User: The target is an IstB-like ATP-binding domain-containing protein from bacteria.

Target sequence: MCVTLKHIELLAKGDWIDEPNNLLITGGAGAGKTHVACALCVTTLHQMRTVKYIRANYLLQESAHAHNEDNYYEYSNKMAGYDLLVIDDFGLMDLNLDKCRDLFEIIEARDCRKSTVIISQMPVANWYQLFGDNTYADACLSRMTSKAYRLDFPGRDRRVENK

Starting minibinder: SNYEALFMFFVFSVLRSGKLVLIFAMFIKKVQKDEDNAEETLKEFFEKMEKYVKDKEDKKKLKEMKKILLENADEFLEQFIDELD

The two are predicted to dock like this:
Amino acid sequence: MCVTLKHIELLAKGDWIDEPNNLLITGGAGAGKTHVACALCVTTLHQMRTVKYIRANYLLQESAHAHNEDNYYEYSNKMAGYDLLVIDDFGLMDLNLDKCRDLFEIIEARDCRKSTVIISQMPVANWYQLFGDNTYADACLSRMTSKAYRLDFPGRDRRVENK
Amino acid sequence: SNYEALFMFFVFSVLRSGKLVLIFAMFIKKVQKDEDNAEETLKEFFEKMEKYVKDKEDKKKLKEMKKILLENADEFLEQFIDELD
């Protein structure tokens, strides 16, 4: 379900969180993705919903720490329980089989129960490559993208910036 | 000087509705597209916020922030544009 910034007012109402639907925010660096996502987090908190914002690398790092402490099920249940979970910088992390399993367990626990926002510089079409040829790729991506709203930010005008 | 940080704390303290989130998102987009007119865009942002902010305490915060940022617009906008990267 493709949406634009004009639809942000509807997203801020939170009906999609109740359904639930996921939200995939994509676009190049400097596009304001995190700023807009944080604004949606704020309105969601005003609606008395629970929200967790975390960068993808740190989520995976915390998951690894939780395994080392024999506390992973408590950790994963906590992450599964937020009404809205926002994973930022998706695609700027190094995925191996253990990390993909940990990510999948959180995504699976939330599938059809809670809404997840995934923010990435990479187009959704390129996300499969992050998983490589591992067992979790299809299952995880199917659950992230199923019935998800897709908000693509035009980045800084690349033709104007010229790097 | 921390005008960008002050602005973001202010914005997050008053964004209570989807209309206000839209106003903020469009402010970001317009500054990115036309940095040469960013001060005019900032004025438009405050005008729109004043129209749609209804909460009494939020109106007070808005008035105070508008004064501070418009009096220091060049420094604020330089910081804000840098932070969008």

All structures and binding effects here are computed, not measured.

What does Met26Tyr + Ile28Ser do to the binder?

Advisor: In its second helix, Met26 touches target Leu5 and Ile28 rests against target His35. The pair of substitutions is predicted to impair binding. The variant cannot be placed reliably, so its contacts are unknown, though serine plausibly offers too little nonpolar surface.

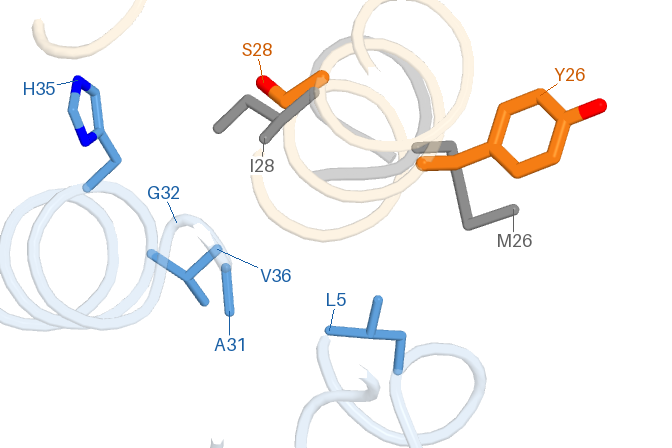
Met26Tyr + Ile28Ser is overlaid on the earlier pose, with old side chains gray, new ones orange, and target Leu5, Ala31, Gly32, His35 and Val36 blue. Only one of the repeated predictions is pictured each time, with dashes for its possible hydrogen bonds; the discussion ignores those that don't recur across predictions.

User: What about Met8Tyr + Leu84Thr on the starting design?

Advisor: Both original residues lie against target His35. Predicted affinity decreases. No dependable pose emerges, but reshaping two neighbors of that histidine may spoil the fit around it.

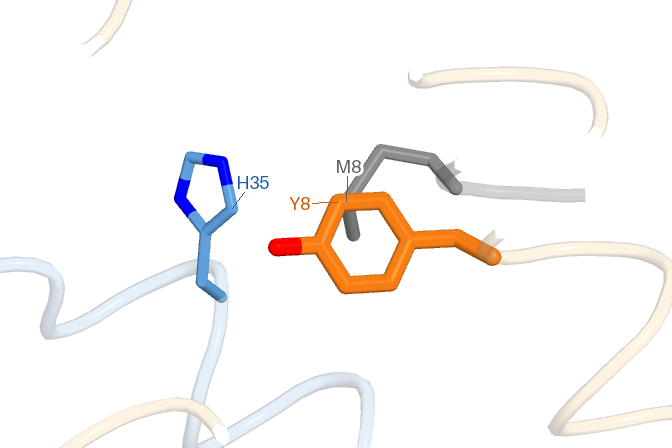
Met8Tyr is overlaid on the earlier pose beside target His35.

User: And Met8Asn + Phe12Leu?

Advisor: In the first helix, Met8 meets target His35, while Phe12 covers target Cys38 and Val42. The change is computed to be unfavorable. The binder's placement is uncertain; one possibility is that smaller side chains leave this target helix poorly covered.

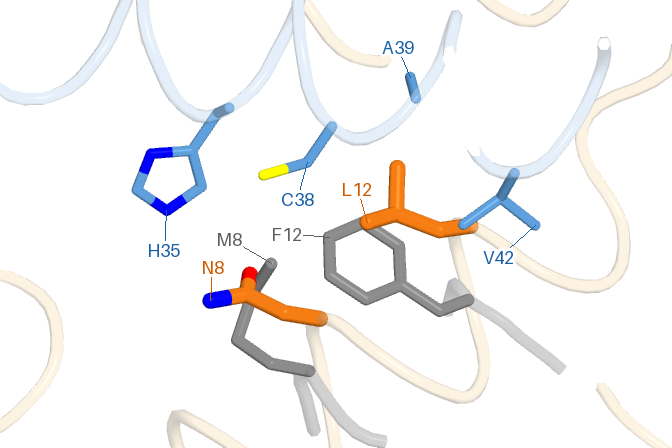
Met8Asn + Phe12Leu is shown with target His35, Cys38, Ala39 and Val42.

User: How does Lys19Gln + Met26Glu fare?

Advisor: Lys19 forms a salt bridge with target Glu9, and Met26 contacts target Leu5. This variant is predicted to impair binding, so the starting design stays. Without a trustworthy pose, I can only suggest that putting a charge beside leucine is costly.

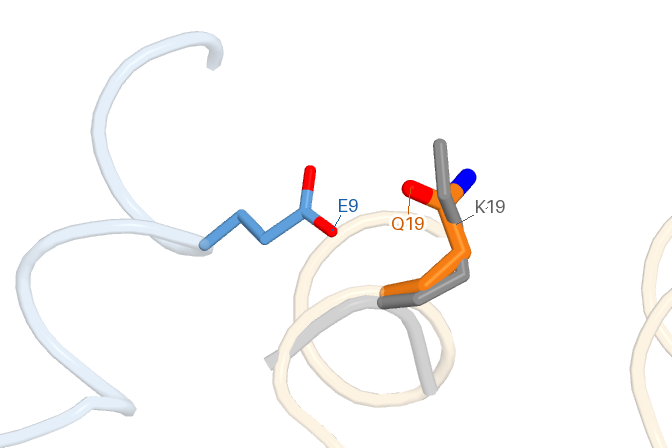
Lys19Gln appears beside target Glu9.

User: What happens with Glu4Tyr + Lys19Leu?

Advisor: Glu4, in the first helix, only grazes target His35, while Lys19 pairs with target Glu9. Predicted affinity increases greatly, making this the best design so far. Tyr4 lies against target His35 and hydrogen-bonds to it, and Leu19 meets target Ile8, Leu11 and Ala12. The binder shifts, gaining hydrogen bonds from its backbone to target Thr43 and His46 but losing a bond to target Gly30. Nonpolar burial may outweigh the lost salt bridge, although neither substitution can be credited alone.

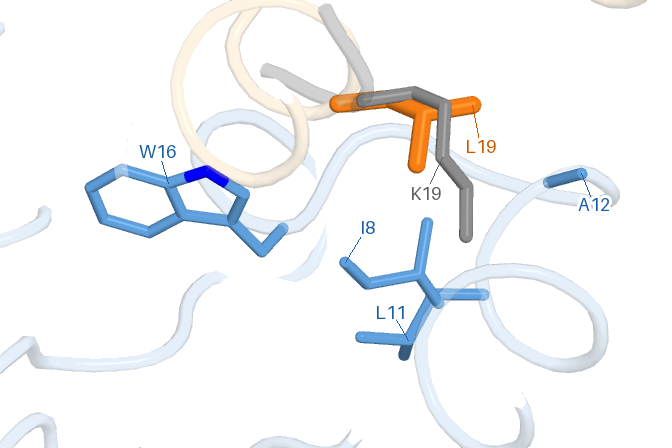
Lys19Leu is shown near target Ile8, Leu11, Ala12 and Trp16, with the old binder overlaid on the new pose.

User: From there, what does Leu19Trp + Tyr52Phe do?

Advisor: Leu19 sits on target Ile8, Leu11 and Ala12, and Tyr52, in the third helix, touches target Glu9 and Ala12. The pair is predicted to improve binding and is carried forward. Trp19 keeps leucine's contacts, reaches target Trp16 and Tyr149, and hydrogen-bonds to the target backbone at Leu11 and Gly14. Phe52 stays against target Glu9, which gains a salt bridge with binder Lys51. The large indole probably fills this site better, though Phe52 may contribute too.

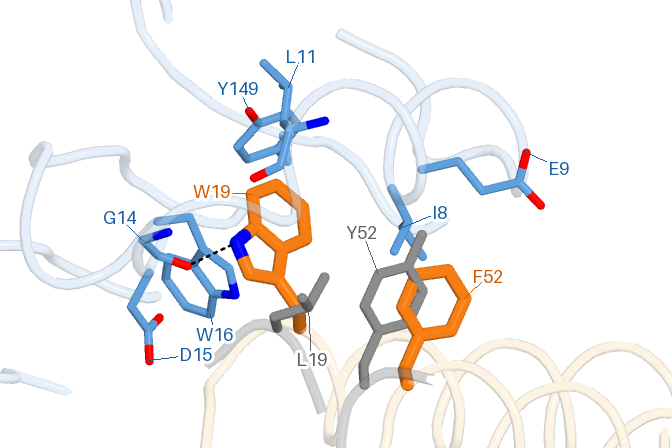
Leu19Trp + Tyr52Phe is drawn with target Ile8, Glu9, Leu11, Gly14, Asp15, Trp16 and Tyr149.

User: What about Ser17Thr + Phe24Ile?

Advisor: The loop residue Ser17 brushes target Asp15, Thr43 and Gln47, while Phe24, in the second helix, covers target His35 and Ala39. The result is computed to be strongly unfavorable. No reliable arrangement is found. Losing the aromatic face could leave a gap, or branched threonine could strain the loop.

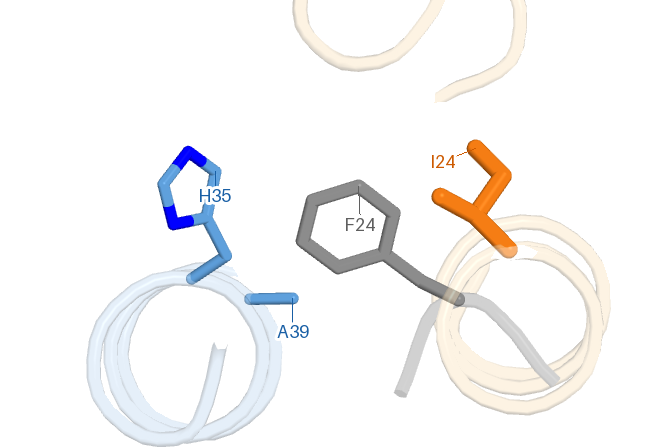
Phe24Ile appears with target His35 and Ala39.

User: And Trp19Leu + Asp85Val?

Advisor: Trp19 spans the target site that includes Ile8, Leu11, Trp16 and Tyr149, whereas the terminal Asp85 hardly reaches target Gly30 and Ala31. Predicted affinity decreases sharply. Leu19 touches only target Ala12, Val85 remains peripheral, and binder Tyr4 loses its packing against target His35. The contacts suggest that removing the indole is the larger cost.

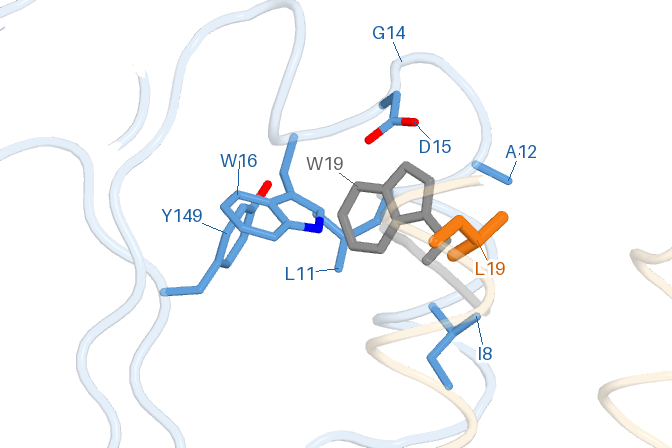
Trp19Leu is shown among target Ile8, Leu11, Ala12, Gly14, Asp15, Trp16 and Tyr149.

User: How does Trp19Glu + Leu84Ile compare with the best design so far?

Advisor: Trp19 occupies that same largely nonpolar site. Leu84, in the fourth helix, touches target His35 and shares a backbone hydrogen bond with target Ala31. These substitutions are predicted to impair binding severely. Ile84 preserves both interactions, but Glu19 lies close to target Glu9 and the pose shifts. Charge repulsion and lost burial are the likely causes.

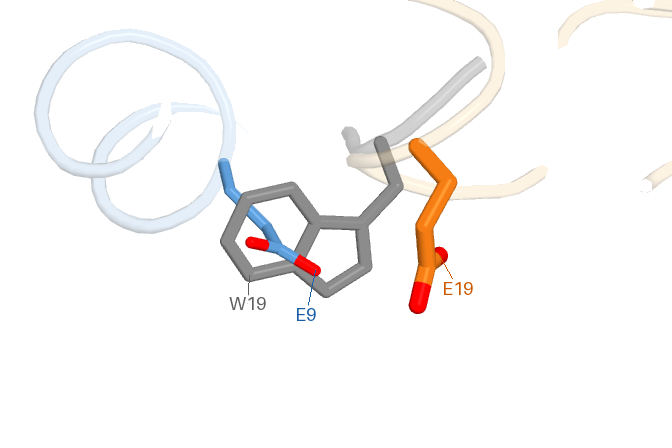
Trp19Glu is shown beside target Glu9, with the old binder overlaid on the new pose.

User: What does Ser17Asn + Lys29Tyr do?

Advisor: Ser17 lightly touches target Asp15, Thr43 and Gln47. Lys29, in the second helix, lies along target Asp152 and Phe153, hydrogen-bonding to the former's backbone. The combination is computed to be highly unfavorable. Tyr29 contacts target Pro154 instead, Asn17 just skims target Thr43, and binder Gly18 loses its backbone hydrogen bonds to target Asp15 and Trp16. A disturbed loop or a poorly fitting ring could be responsible.

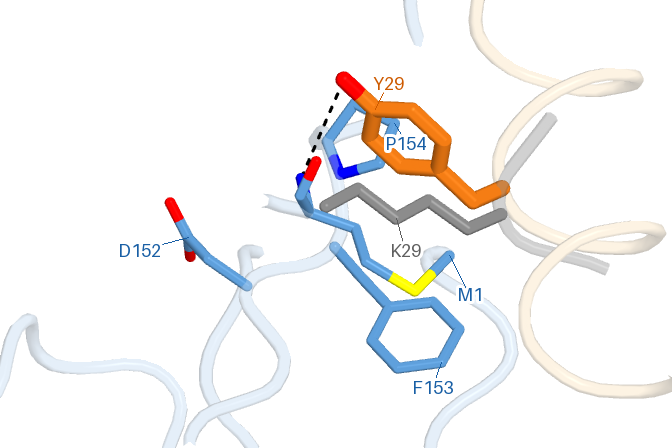
Lys29Tyr is drawn with target Met1, Asp152, Phe153 and Pro154.

User: And Lys29Ile + Asp85Leu?

Advisor: Lys29 again starts against target Asp152 and Phe153, with Asp85 at the fringe of target Gly30 and Ala31. Predicted affinity increases, and this becomes the best design so far. Ile29 gives up the hydrogen bond and nestles against target Leu151 and Phe153, while binder Ala25 also gains contact with that leucine. Leu85 stays marginal. A compact hydrophobic side chain seems to suit this target strand, though the effect of Ile29 is not isolated.

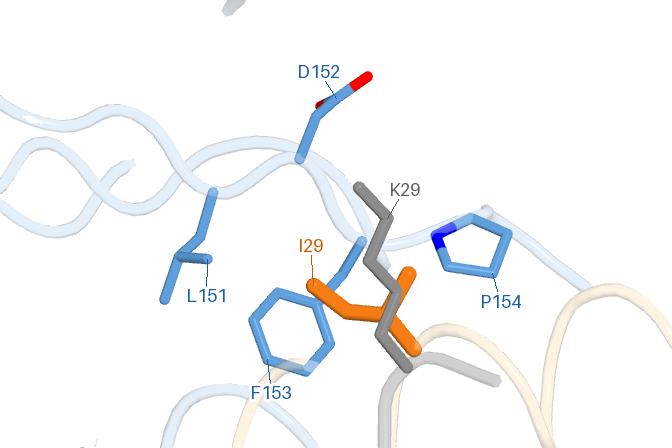
Lys29Ile appears with target Leu151, Asp152, Phe153 and Pro154.

User: What happens with Ile29Trp + Leu84Tyr?

Advisor: Ile29 contacts target Leu151 and Phe153, and Leu84 meets target Ala31 and His35. The pair is predicted to impair binding greatly. The complex is too uncertain to assign contacts, but the bulky rings may crowd either site.

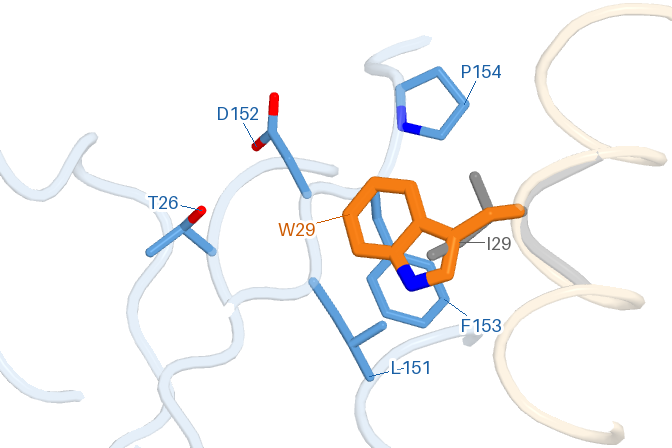
Ile29Trp is overlaid on the earlier pose near target Thr26, Leu151, Asp152, Phe153 and Pro154.

User: What about Trp19Ala + Leu84Ser?

Advisor: Trp19 now touches target His7, Ile8, Leu11, Asp15, Trp16 and Tyr149 and bonds to the target backbone at Gly14. Leu84 adjoins target Ala31 and His35. Predicted affinity decreases steeply. Ala19 reaches only target Ala12, and Ser84 hydrogen-bonds to target His35 in place of leucine's interactions. Emptying the tryptophan site probably matters, and the serine may add to the loss.

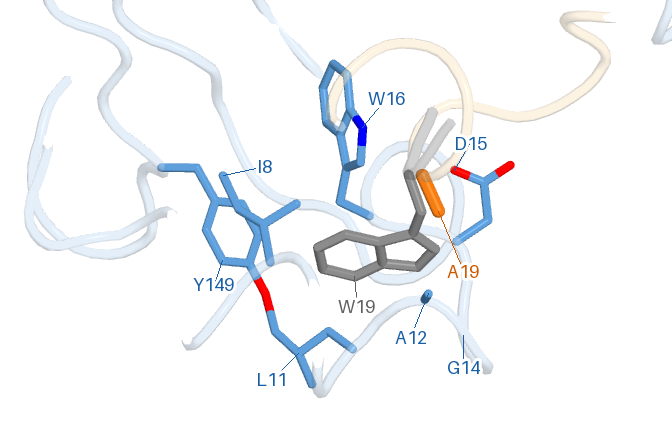
Trp19Ala is shown among target Ile8, Leu11, Ala12, Gly14, Asp15, Trp16 and Tyr149.

User: How does Phe12Tyr + Ile29Met fare?

Advisor: Phe12 covers target Cys38, Ala39 and Val42, and its backbone bonds to target His46. Ile29 rests on target Leu151 and Phe153. This variant is computed to be very unfavorable. In a shifted pose, Tyr12 retains only target Cys38 and Ala39, and Met29 trades target Leu151 for Pro154. The binder loop also loses hydrogen bonds to target Thr43 and Gln47. The added hydroxyl may suit the nonpolar patch poorly, or methionine may anchor the second helix less well.

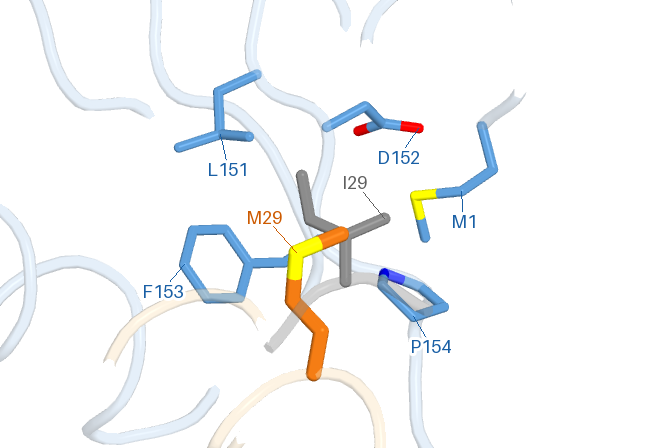
Ile29Met is drawn with target Met1, Leu151, Asp152, Phe153 and Pro154.

User: And Met8Tyr + Ile29Met?

Advisor: Met8 leans on target His35, and Ile29 on target Leu151 and Phe153. Predicted affinity decreases by a wide margin. Tyr8 keeps the histidine contact and adds a hydrogen bond, but Met29 again exchanges target Leu151 for Pro154. The pose moves, and binder Gly18 loses its bonds to target Asp15 and Trp16. Each substitution also appears in another unfavorable pair, so either or both could be responsible.

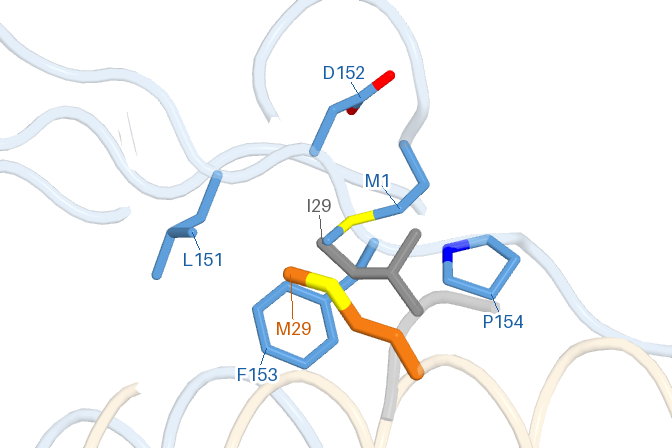
Ile29Met appears beside target Met1, Leu151, Asp152, Phe153 and Pro154.

User: Which design is best overall?

Advisor: It carries Glu4Tyr + Lys19Trp + Lys29Ile + Tyr52Phe + Asp85Leu. Its interface is modelled with confidence, and its predicted affinity is far above that of the starting design.

Final sequence: SNYYALFMFFVFSVLRSGWLVLIFAMFIIKVQKDEDNAEETLKEFFEKMEKFVKDKEDKKKLKEMKKILLENADEFLEQFIDELL

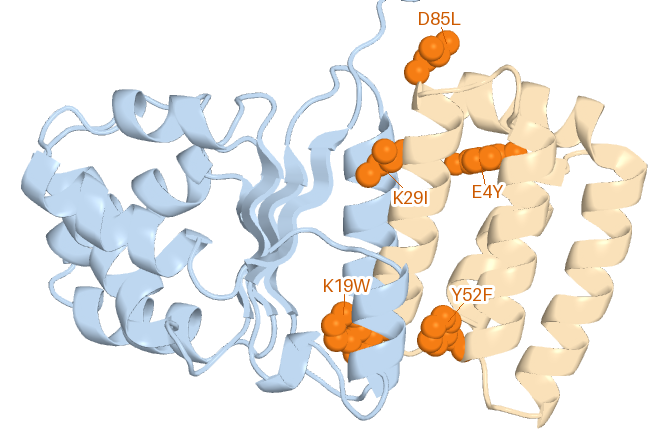
The whole final complex is shown with the target pale blue, the binder pale orange and the side chains that differ from the start as orange spheres.

User: What does this target want from a binder?

Advisor: The predictions favor nonpolar coverage of three areas. The target site around Ile8, Leu11, Trp16 and Tyr149 prefers tryptophan at binder position 19, which supplies both a broad surface and hydrogen bonding. The target strand at Leu151 and Phe153 favors compact, branched isoleucine at binder position 29. The target helix from His35 to Val42 suits the binder's aromatic Tyr4, Phe12 and Phe24, alongside Met8 and Leu84. Backbone hydrogen bonds from binder Phe12, Leu15, Arg16 and Gly18 appear to steady this arrangement.

The predictions argue against small or acidic residues at binder position 19, aromatic rings or methionine at 29, and changes that disturb the loop around Ser17. An extra hydrogen bond to target His35 does not ensure a gain. Because the substitutions all come in pairs, these preferences remain inferences, especially for binder Leu85, which makes almost no contact.